The target is a DUF1499 domain-containing protein from Rhodohalobacter sp., and the sequence shown may be just one domain of it. The binder is a 115-residue nanobody.

Target: MAVYFPLQGSQTSDIPSNPQMHPDIEECPDSPNCIVVSKRFETEADQLYEFLEKAIADLNPHESEADLSELKIKSVFKIPLFGFKDDVLAIVEADGANSVVHIKSSSRVGYSDLGVNRRRVKKIFRKLESYLIVLNNSD

Starting nanobody: QVQLQESGGGLVQAGGSLRLSCAVSGITFSRALLYWYRQAPGKQRELVAIILLSGRTQYADSAKGRFTISRDNTKNTVYLQMDNLKPEDTAVYYCNATGSAKDYWGQGTQVTVSS

This is the structural model for those sequences.
């Protein structure tokens, strides 16, 4: 079962819980073009990381690097025209037999992103959850 | 750079078997996430099989019990063994590898199953 933990009060969750912000993720400035979302999953961290890596890859980032030893993914998404760039930092943190995904998505320049970073994070979680459904059904 | 080369497709009669291979280079294969997809004419590309880094495998309902995905890290190759093939399995089969959160695709290999 997937649980959302709102960090900036922008989301509601069926199971209220507020995990601590990951120390390697800086808080967003007071700007609509930056969002941080954390979500808890009842899946062990290594397996969640594999599906998270695939979920991010499905969105076709311009640049990306993954660090399996730290369960981190850094990606750059390129906005059409003039090469504007958004940065994504995703980290999986173990929580006993479960795990927490922290995703920050932010624009390098400007103030308003017309909701692009929020929609990207929603897409990542939607894809991640779809892969988790396939895994559970194959048991 | 990264290259994926499928082989092993072809024409086979219903009930027959084929083994697809996908040779992968340009990424660290032992840490690559490996999938097989297929696309029939006029349809969207669909997931067929997954092999996780742990070695666990998962299949689309249409493939369960007939298809087996496997990997050989010494040959940098992922396989799809397809048994008891049916005409509805006719499609272009694509190898997919994900490394460093980037997707790479082969050009596909045609599988045609005649009745």
């Amino acid at each position: 079962m997937a649980v959302y933990f709102p960090l900036q009060g922008s989301q509601t969750s069926d199971i209220p819980s507020n995990p601590q912000m990951h120390p390697d993720i800086e808080e967003c400035p007071d700007s609509p073009n930056c969002i941080v979302v954390s979500k808890r999953f009842e899946t062990e961290a290594d397996q969640l990381y594999e599906f998270l890596e695939k979920a991010i890859a499905d969105l076709n980032p311009h640049e990306s690097e993954a660090d399996l030893s730290e369960l981190k993914i850094k990606s750059v998404f390129k906005i059409p025209l003039f090469g504007f760039k958004d940065d994504v930092l995703a980290i999986v943190e173990a929580d006993g037999a479960n795990s927490v995904v922290h995703i920050k998505s932010s624009s390098r320049v400007g103030y308003s992103d017309l909701g692009v970073n929020r929609r990207r994070v929603k897409k990542i979680f939607r894809k991640l959850e779809s892969y988790l459904i396939v895994l559970n059904n194959s048991d | 750079q990264v290259q994926l080369q499928e082989s092993g497709g072809g024409l086979v009669q219903a009930g027959g078997s084929l083994r697809l291979s996908c040779a992968v280079s340009g990424i660290t294969f032992s840490r690559a996430l490996l999938y097989w997809y297929r696309q029939a004419p006029g349809k969207q590309r669909e997931l067929v099989a997954i092999i996780l880094l742990s070695g666990r495998t998962q299949y689309a309902d249409s493939a369960k019990g007939r298809f087996t995905i496997s990997r050989d890290n010494t040959k940098n190759t992922v396989y799809l063994q397809m048994d008891n093939l049916k005409p509805e399995d006719t499609a272009v089969y694509y190898c997919n590898a994900t490394g460093s959160a980037k997707d790479y695709w082969g050009q596909g290999t045609q599988v045609t199953v005649s009745s």

The site centers on a target helix carrying E50, F51, E53, K54 and A57, with the stretch around S64 and a second helix bearing L135 nearby. Numbering is sequential along each chain and follows no antibody scheme. Each round mutates the parent, the best nanobody so far. All structures and binding effects are computed estimates, and none has been tested experimentally.

## Round 1: L53Y and N96Y

L53 in CDR2 rests against target E50 and hydrogen-bonds to it through the backbone, while N96 in CDR3 hydrogen-bonds to target K54. With both changed to tyrosine, the binder likely ranks far below the parent, which stays. No reliable pose emerges. Either ring may be too bulky for its place.

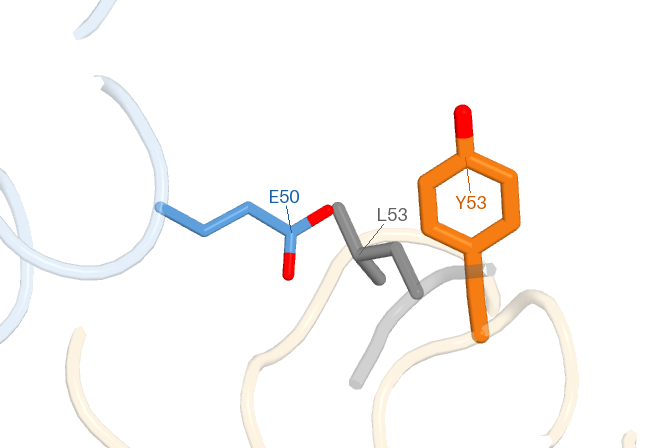
L53Y laid onto the parent's pose near target E50, with the old side chain gray, the new one orange and target residues blue. In every panel, a dashed line is a polar contact in that particular model; the text follows the consensus of the predictions, so the two can differ.

## Round 2: K102L

K102 in CDR3 hydrogen-bonds to the backbone of target H62 and lies against S64. Upon K102L, the complex is predicted to form more readily, and this becomes the parent. Leucine gives up the hydrogen bond but contacts target P61 as well as S64. The nonpolar proline ring probably suits it better than it suits a charged lysine.

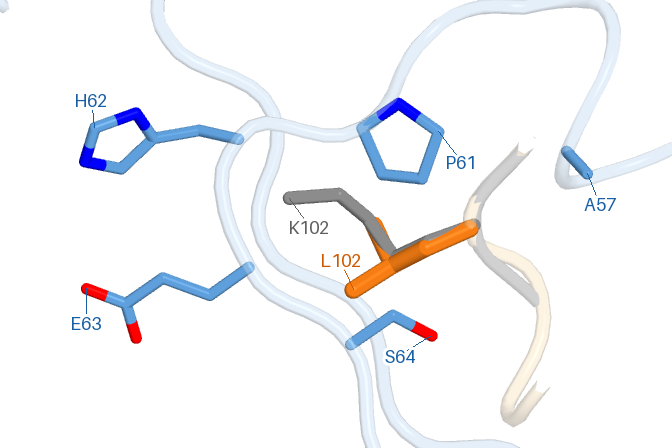
K102L beside target P61, H62 and S64.

## Round 3: L33Y and L52G

L33 in CDR1 leans on target E50 and E53, and L52 in CDR2 meets target F51. The predicted effect of L33Y with L52G on affinity is strongly detrimental, so both are dropped. The model finds no dependable placement. Tyrosine may crowd the helix, or glycine may leave F51 uncovered.

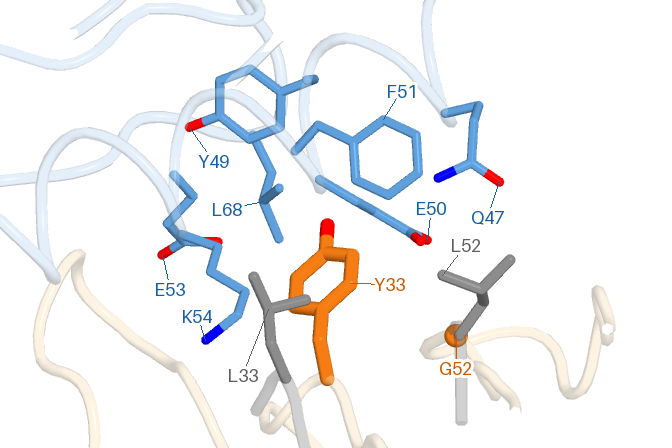
L33Y and L52G near target E50, F51 and E53.

## Round 4: R56K

In the current parent, R56 of CDR2 forms a salt bridge with target D139. The predicted affinity class for R56K is unaltered, and arginine stays. Lysine only grazes target Q47, and binder Q58 loses contact with target V134. The salt bridge seems to contribute little, perhaps because it is exposed to water.

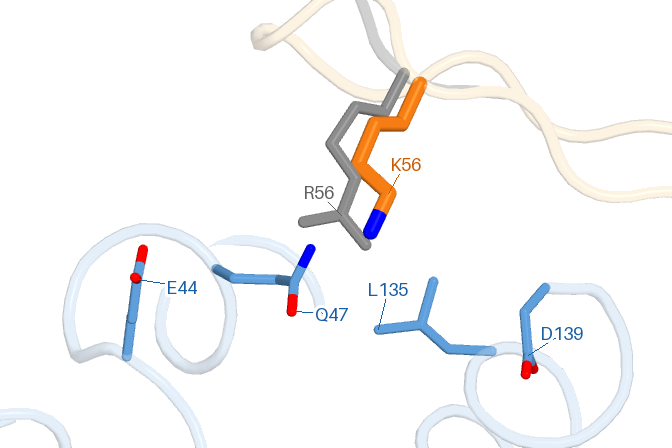
R56K with target Q47, L135 and D139.

## Round 5: T98V and D103A

In CDR3, T98 touches target K54. D103 forms a salt bridge with K54 and contacts target A57, but also sits near the like charge of target D58. With T98V and D103A, the binder likely ranks far above the parent and replaces it.

V98 lies against target E53 and A57, A103 keeps the A57 contact, and framework Y37 gains a hydrogen bond to target K54. Relief of repulsion and a more nonpolar surface facing A57 may outweigh the lost salt bridge, though neither mutation can be credited alone.

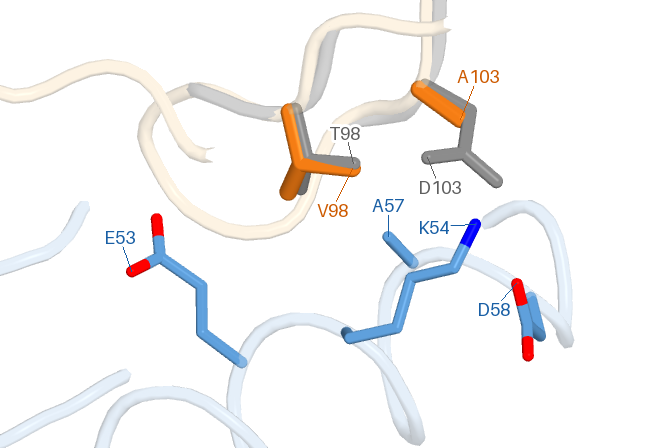
T98V and D103A facing target E53, K54, A57 and D58.

## Round 6: L53I

L53 holds target E50 through side-chain contact and a backbone hydrogen bond. Upon L53I, the modeled complex forms less readily, and leucine stays. Isoleucine preserves both interactions, while binder V98 gains target K54 and binder L102 loses target P61. These shifts offer no clear explanation, although branching next to the backbone may fit CDR2 poorly.

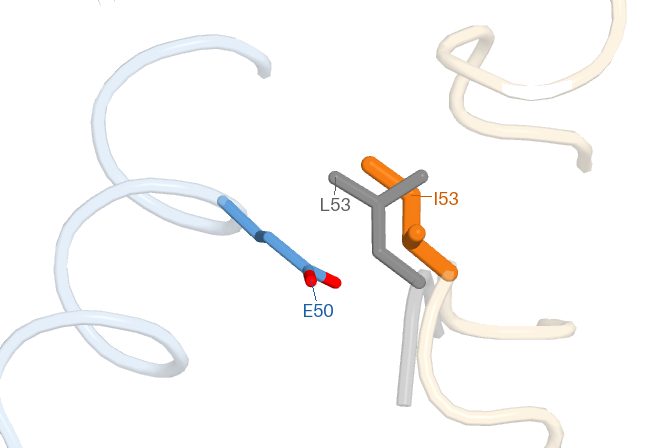
L53I beside target E50.

## Round 7: A101L and A103W

A101 makes a backbone hydrogen bond to target E53 and nestles among E53, I56 and I73, while A103 touches target A57. The expected effect of A101L with A103W on affinity is severely detrimental, and the parent stands. No trustworthy complex is obtained. At least one of these alanines probably occupies a space too tight for a large side chain.

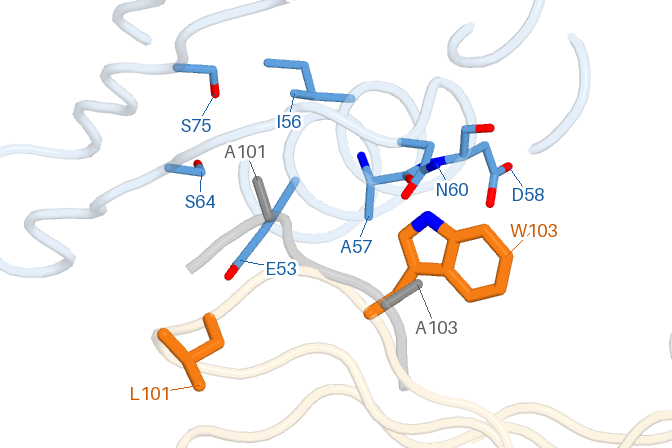
A101L and A103W laid onto the parent's pose, near target E53, I56 and A57.

## Round 8: G99Y and S100N

G99 in CDR3 only brushes target E53. S100 hydrogen-bonds through its backbone to target E53 and S64 and contacts E65. The predicted affinity class for G99Y with S100N is improved, and both are carried forward.

N100 retains serine's interactions and adds a hydrogen bond to the backbone of target A66, while Y99 remains peripheral. Binder V98 gains target K54, and binder A101 loses its packing against target E53. The amide's longer reach is a plausible reason, but tyrosine could also help by stiffening the loop.

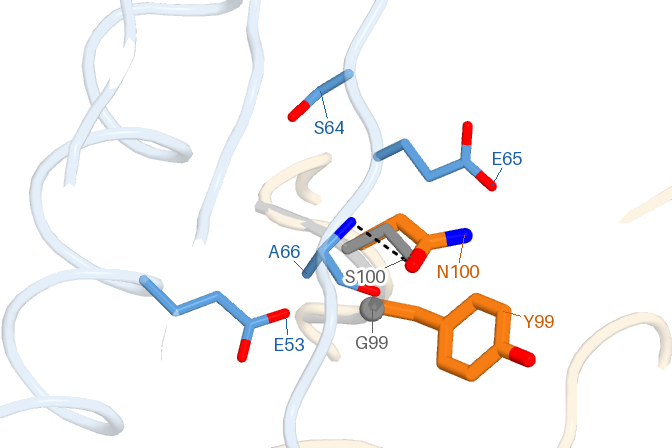
G99Y and S100N near target E53, S64, E65 and A66.

## Round 9: R56L and A101Y

R56 now hydrogen-bonds to target Q47 and touches L135. A101 sits against target I56, its backbone bonded to E53. With R56L and A101Y, the binder likely ranks well below the parent, and neither is kept. The pose is too uncertain to read. As in round 7, added bulk at binder position 101 is a suspect, though losing arginine may also matter.

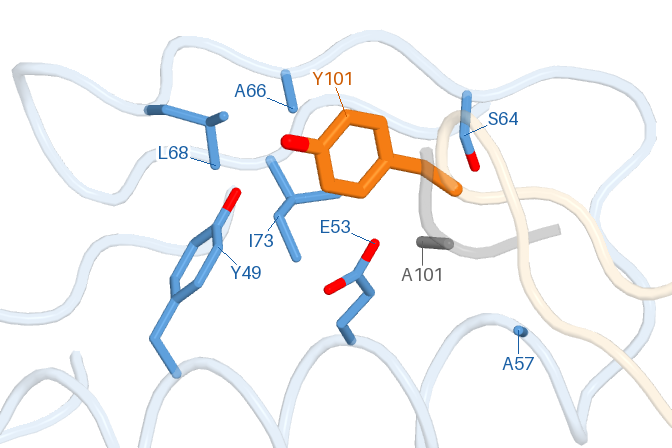
A101Y among target Y49, E53, A66 and I73.

## Round 10: L33V and Y99N

L33 spans target E50 and E53, whereas Y99 hardly reaches E53. Upon L33V and Y99N, the complex is expected to form less readily, so the parent holds. V33 reaches only E50, and N99 stays marginal. Binder R56 gains a salt bridge with target E44 and binder A101 regains packing with target E53, evidently without compensating. Valine may be too short here.

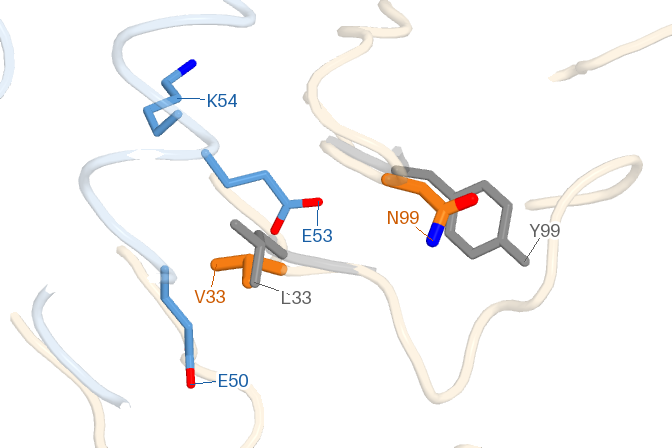
L33V and Y99N near target E50, E53 and K54.

## Round 11: Y35T and V98L

Y35 in CDR1 lies along target K54, and V98 contacts target E53, K54 and A57. The computed effect of Y35T with V98L on affinity is strongly detrimental, and both are discarded.

T35 scarcely meets K54, and L98 loses E53. Binder I50 picks up target K54, but binder L33 loses target E53 and binder N96 no longer hydrogen-bonds to K54. Together the mutations probably loosen the fit along the helix.

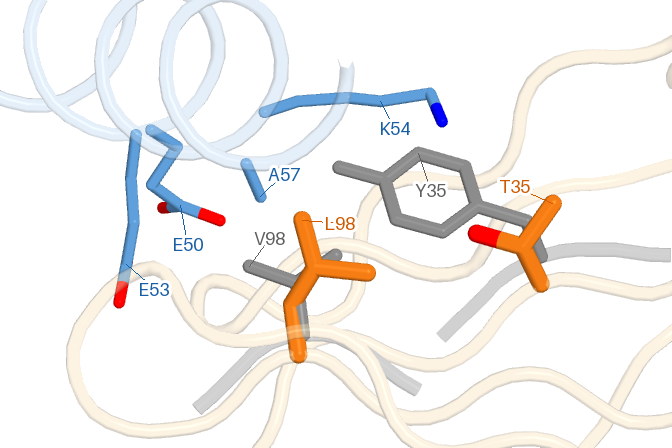
Y35T and V98L facing target E53, K54 and A57.

## Round 12: L53I

L53I returns, now on the parent carrying Y99 and N100, where L53 still contacts and backbone-bonds to target E50. The predicted affinity class is compromised, and leucine is retained. Isoleucine again makes the same interactions, so contacts do not explain the loss. The repeat supports a subtle preference in side-chain shape.

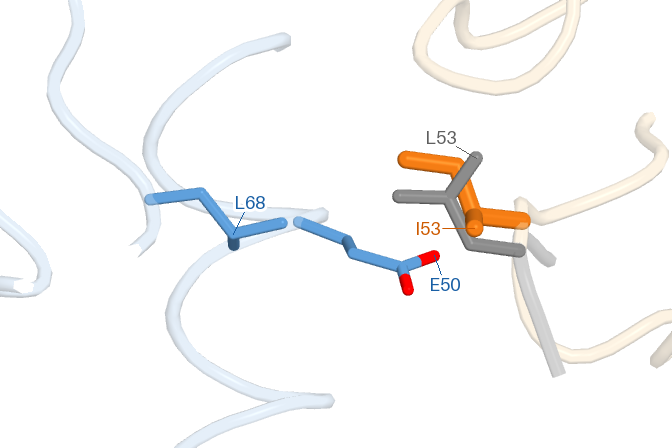
L53I with target E50 and L68.

## Round 13: Y35D and N100V

Y35 flanks target K54, while N100 hydrogen-bonds to target E53, S64 and A66 and touches E65. With Y35D and N100V, the binder likely ranks below the parent, which remains.

D35 forms a salt bridge with K54 and binder L33 gains contact there, but binder N96 loses its bond to that lysine. V100 keeps its backbone bonds yet can only rest against A66. The new charge pair may not repay the lost hydrogen bonds and the cost of shedding water.

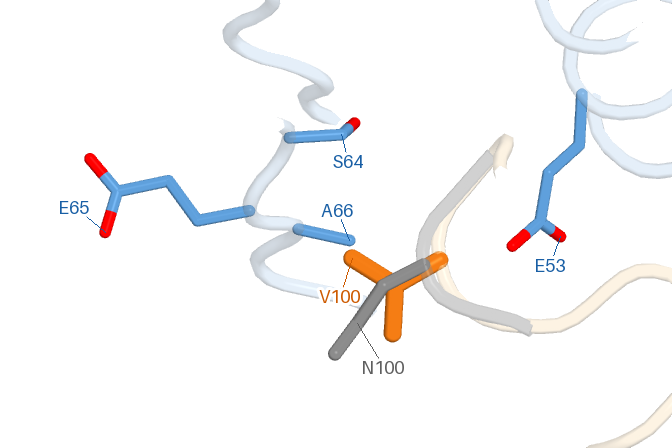
N100V beside target E53, S64, E65 and A66.

## Round 14: Y35Q and L53S

Y35 contacts target K54, and L53 both contacts and backbone-bonds to target E50. Upon Y35Q and L53S, the modeled complex forms about as readily, and the parent is kept.

Q35 lies along K54 and hydrogen-bonds to it, while S53 adds a side-chain hydrogen bond to E50. Binder L33 and I50 gain contact with target K54, and binder R56 with target Q47. The L33 contact with target E53, the N96 bond to target K54 and the N100 contact with target E65 disappear. Gains and losses appear to cancel.

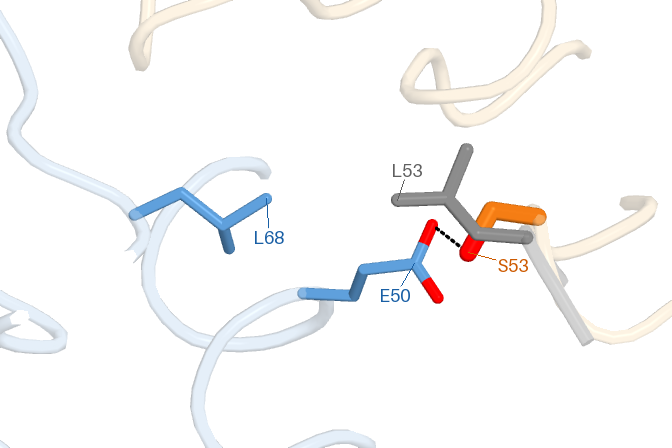
L53S near target E50 and L68.

## Round 15: L52K and Y99K

L52 covers target E50 and F51, and Y99 just skims target E53. The predicted effect of L52K with Y99K on affinity is detrimental, so neither is adopted. K52 trades its packing for a hydrogen bond to target Q47, K99 stays peripheral, and binder A101 regains packing with target E53. Neither lysine forms a salt bridge with the nearby glutamates, and uncovering F51 is a plausible cost.

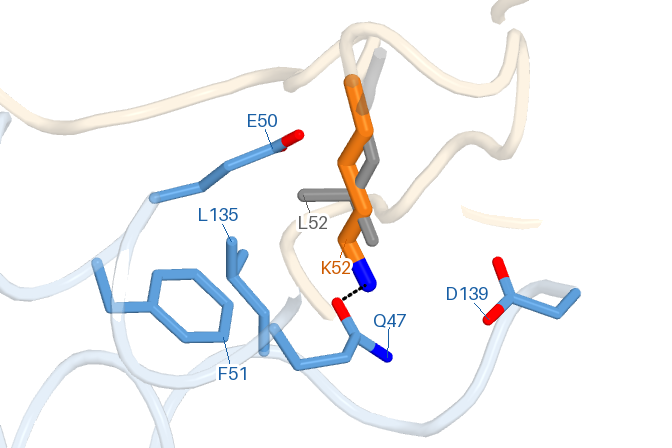
L52K near target Q47, E50 and F51.

## Round 16: L53P and L102Q

L53 supplies its backbone hydrogen bond to target E50, and L102 rests against target P61 and S64. The predicted affinity class for L53P with L102Q is severely compromised, leaving the parent in place.

P53 all but loses E50, probably because proline has no backbone NH to donate. Q102 keeps S64 but swaps packing against P61 for a hydrogen bond to its backbone. Binder L33 and L52 also lose target E53 and F51, respectively, suggesting a wider disturbance.

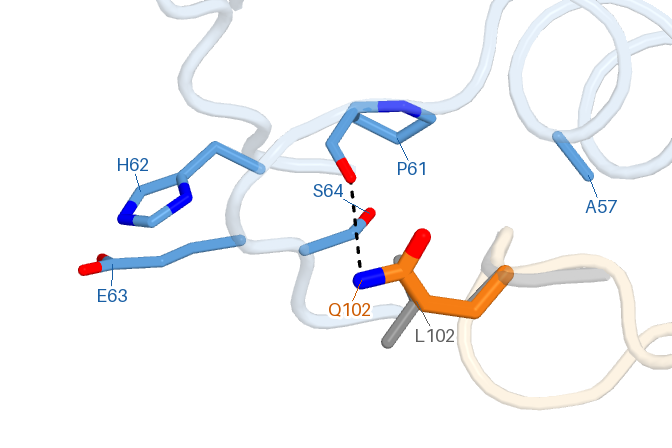
L102Q beside target P61, H62 and S64.

## Round 17: S54Y and L102I

S54 in CDR2 makes only glancing contact with target E50, while L102 meets target P61 and S64. With S54Y and L102I, the binder likely ranks far below the parent, and both are set aside. Y54 merely grazes target D46 and L68, I102 keeps leucine's partners, and binder L52 loses target F51. The ring may displace CDR2, but the contacts do not fully explain so large a drop.

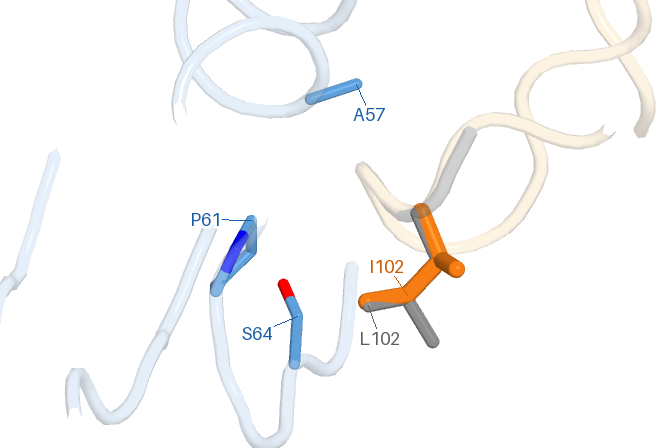
L102I with target A57, P61 and S64.

## Round 18: I50Y and L102V

I50 in CDR2 has no consistent target contact, and L102 lies against target P61 and S64. Upon I50Y and L102V, the complex is predicted to form less readily, and the parent stays. Y50 reaches target F51, but V102 loses P61 and only brushes target A57 and S64. Valine's shorter reach may cost more than the aromatic contact returns.

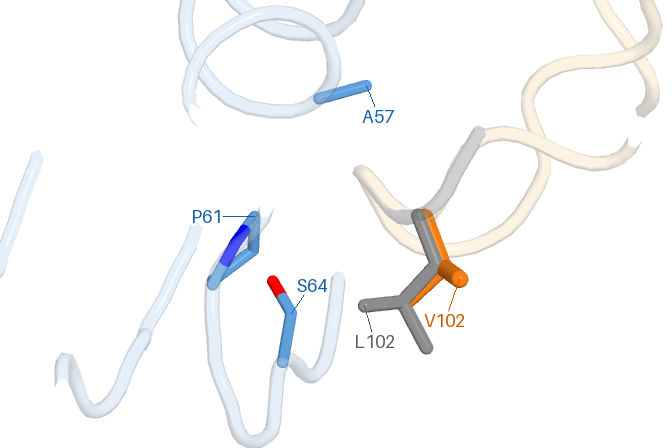
L102V near target A57, P61 and S64.

## The resulting design

The best design is the parent from round 8, carrying T98V, G99Y, S100N, K102L and D103A, all in CDR3. It is predicted to bind far better than the starting nanobody, and its interface is modeled with confidence.

Final nanobody: QVQLQESGGGLVQAGGSLRLSCAVSGITFSRALLYWYRQAPGKQRELVAIILLSGRTQYADSAKGRFTISRDNTKNTVYLQMDNLKPEDTAVYYCNAVYNALAYWGQGTQVTVSS

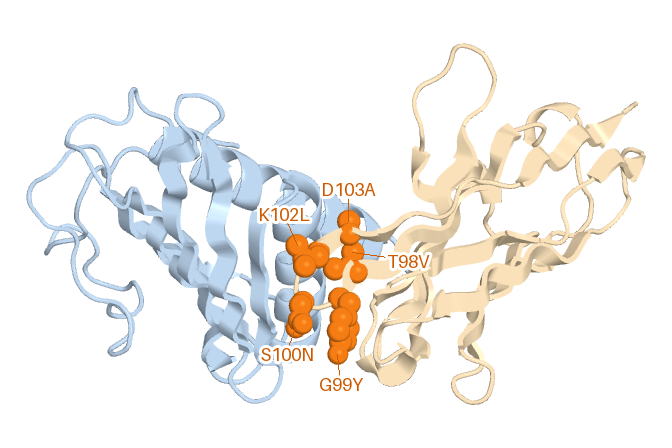
The whole final complex, with the target pale blue, the binder pale orange and side chains that differ from the start as orange spheres.

## What the target wants

The predictions favor a close, largely uncharged CDR3. Leucine at binder position 102, against target P61, is the only gain isolated to one mutation. Valine at 98 with alanine at 103 suits target A57 and keeps negative charge away from target D58. Asparagine at 100, introduced with tyrosine at 99, reaches the backbone of target A66, while alanine at 101 fits against target I56.

Along the helix, the models favor leucines at binder positions 33, 52 and 53, covering target E50, F51 and E53. Target K54 is well served by neutral partners, here binder Y35, Y37 and N96. Backbone hydrogen bonds from binder positions 53, 100 and 101 appear to anchor the loops.

The predictions argue against isoleucine at binder position 53. With less certainty, since these mutations came in pairs, they also disfavor proline at 53, bulk at 101, and replacing the leucines at 33, 52 or 102. Extra salt bridges bring no evident predicted benefit, so shape and backbone hydrogen bonding look like the better guides at this site.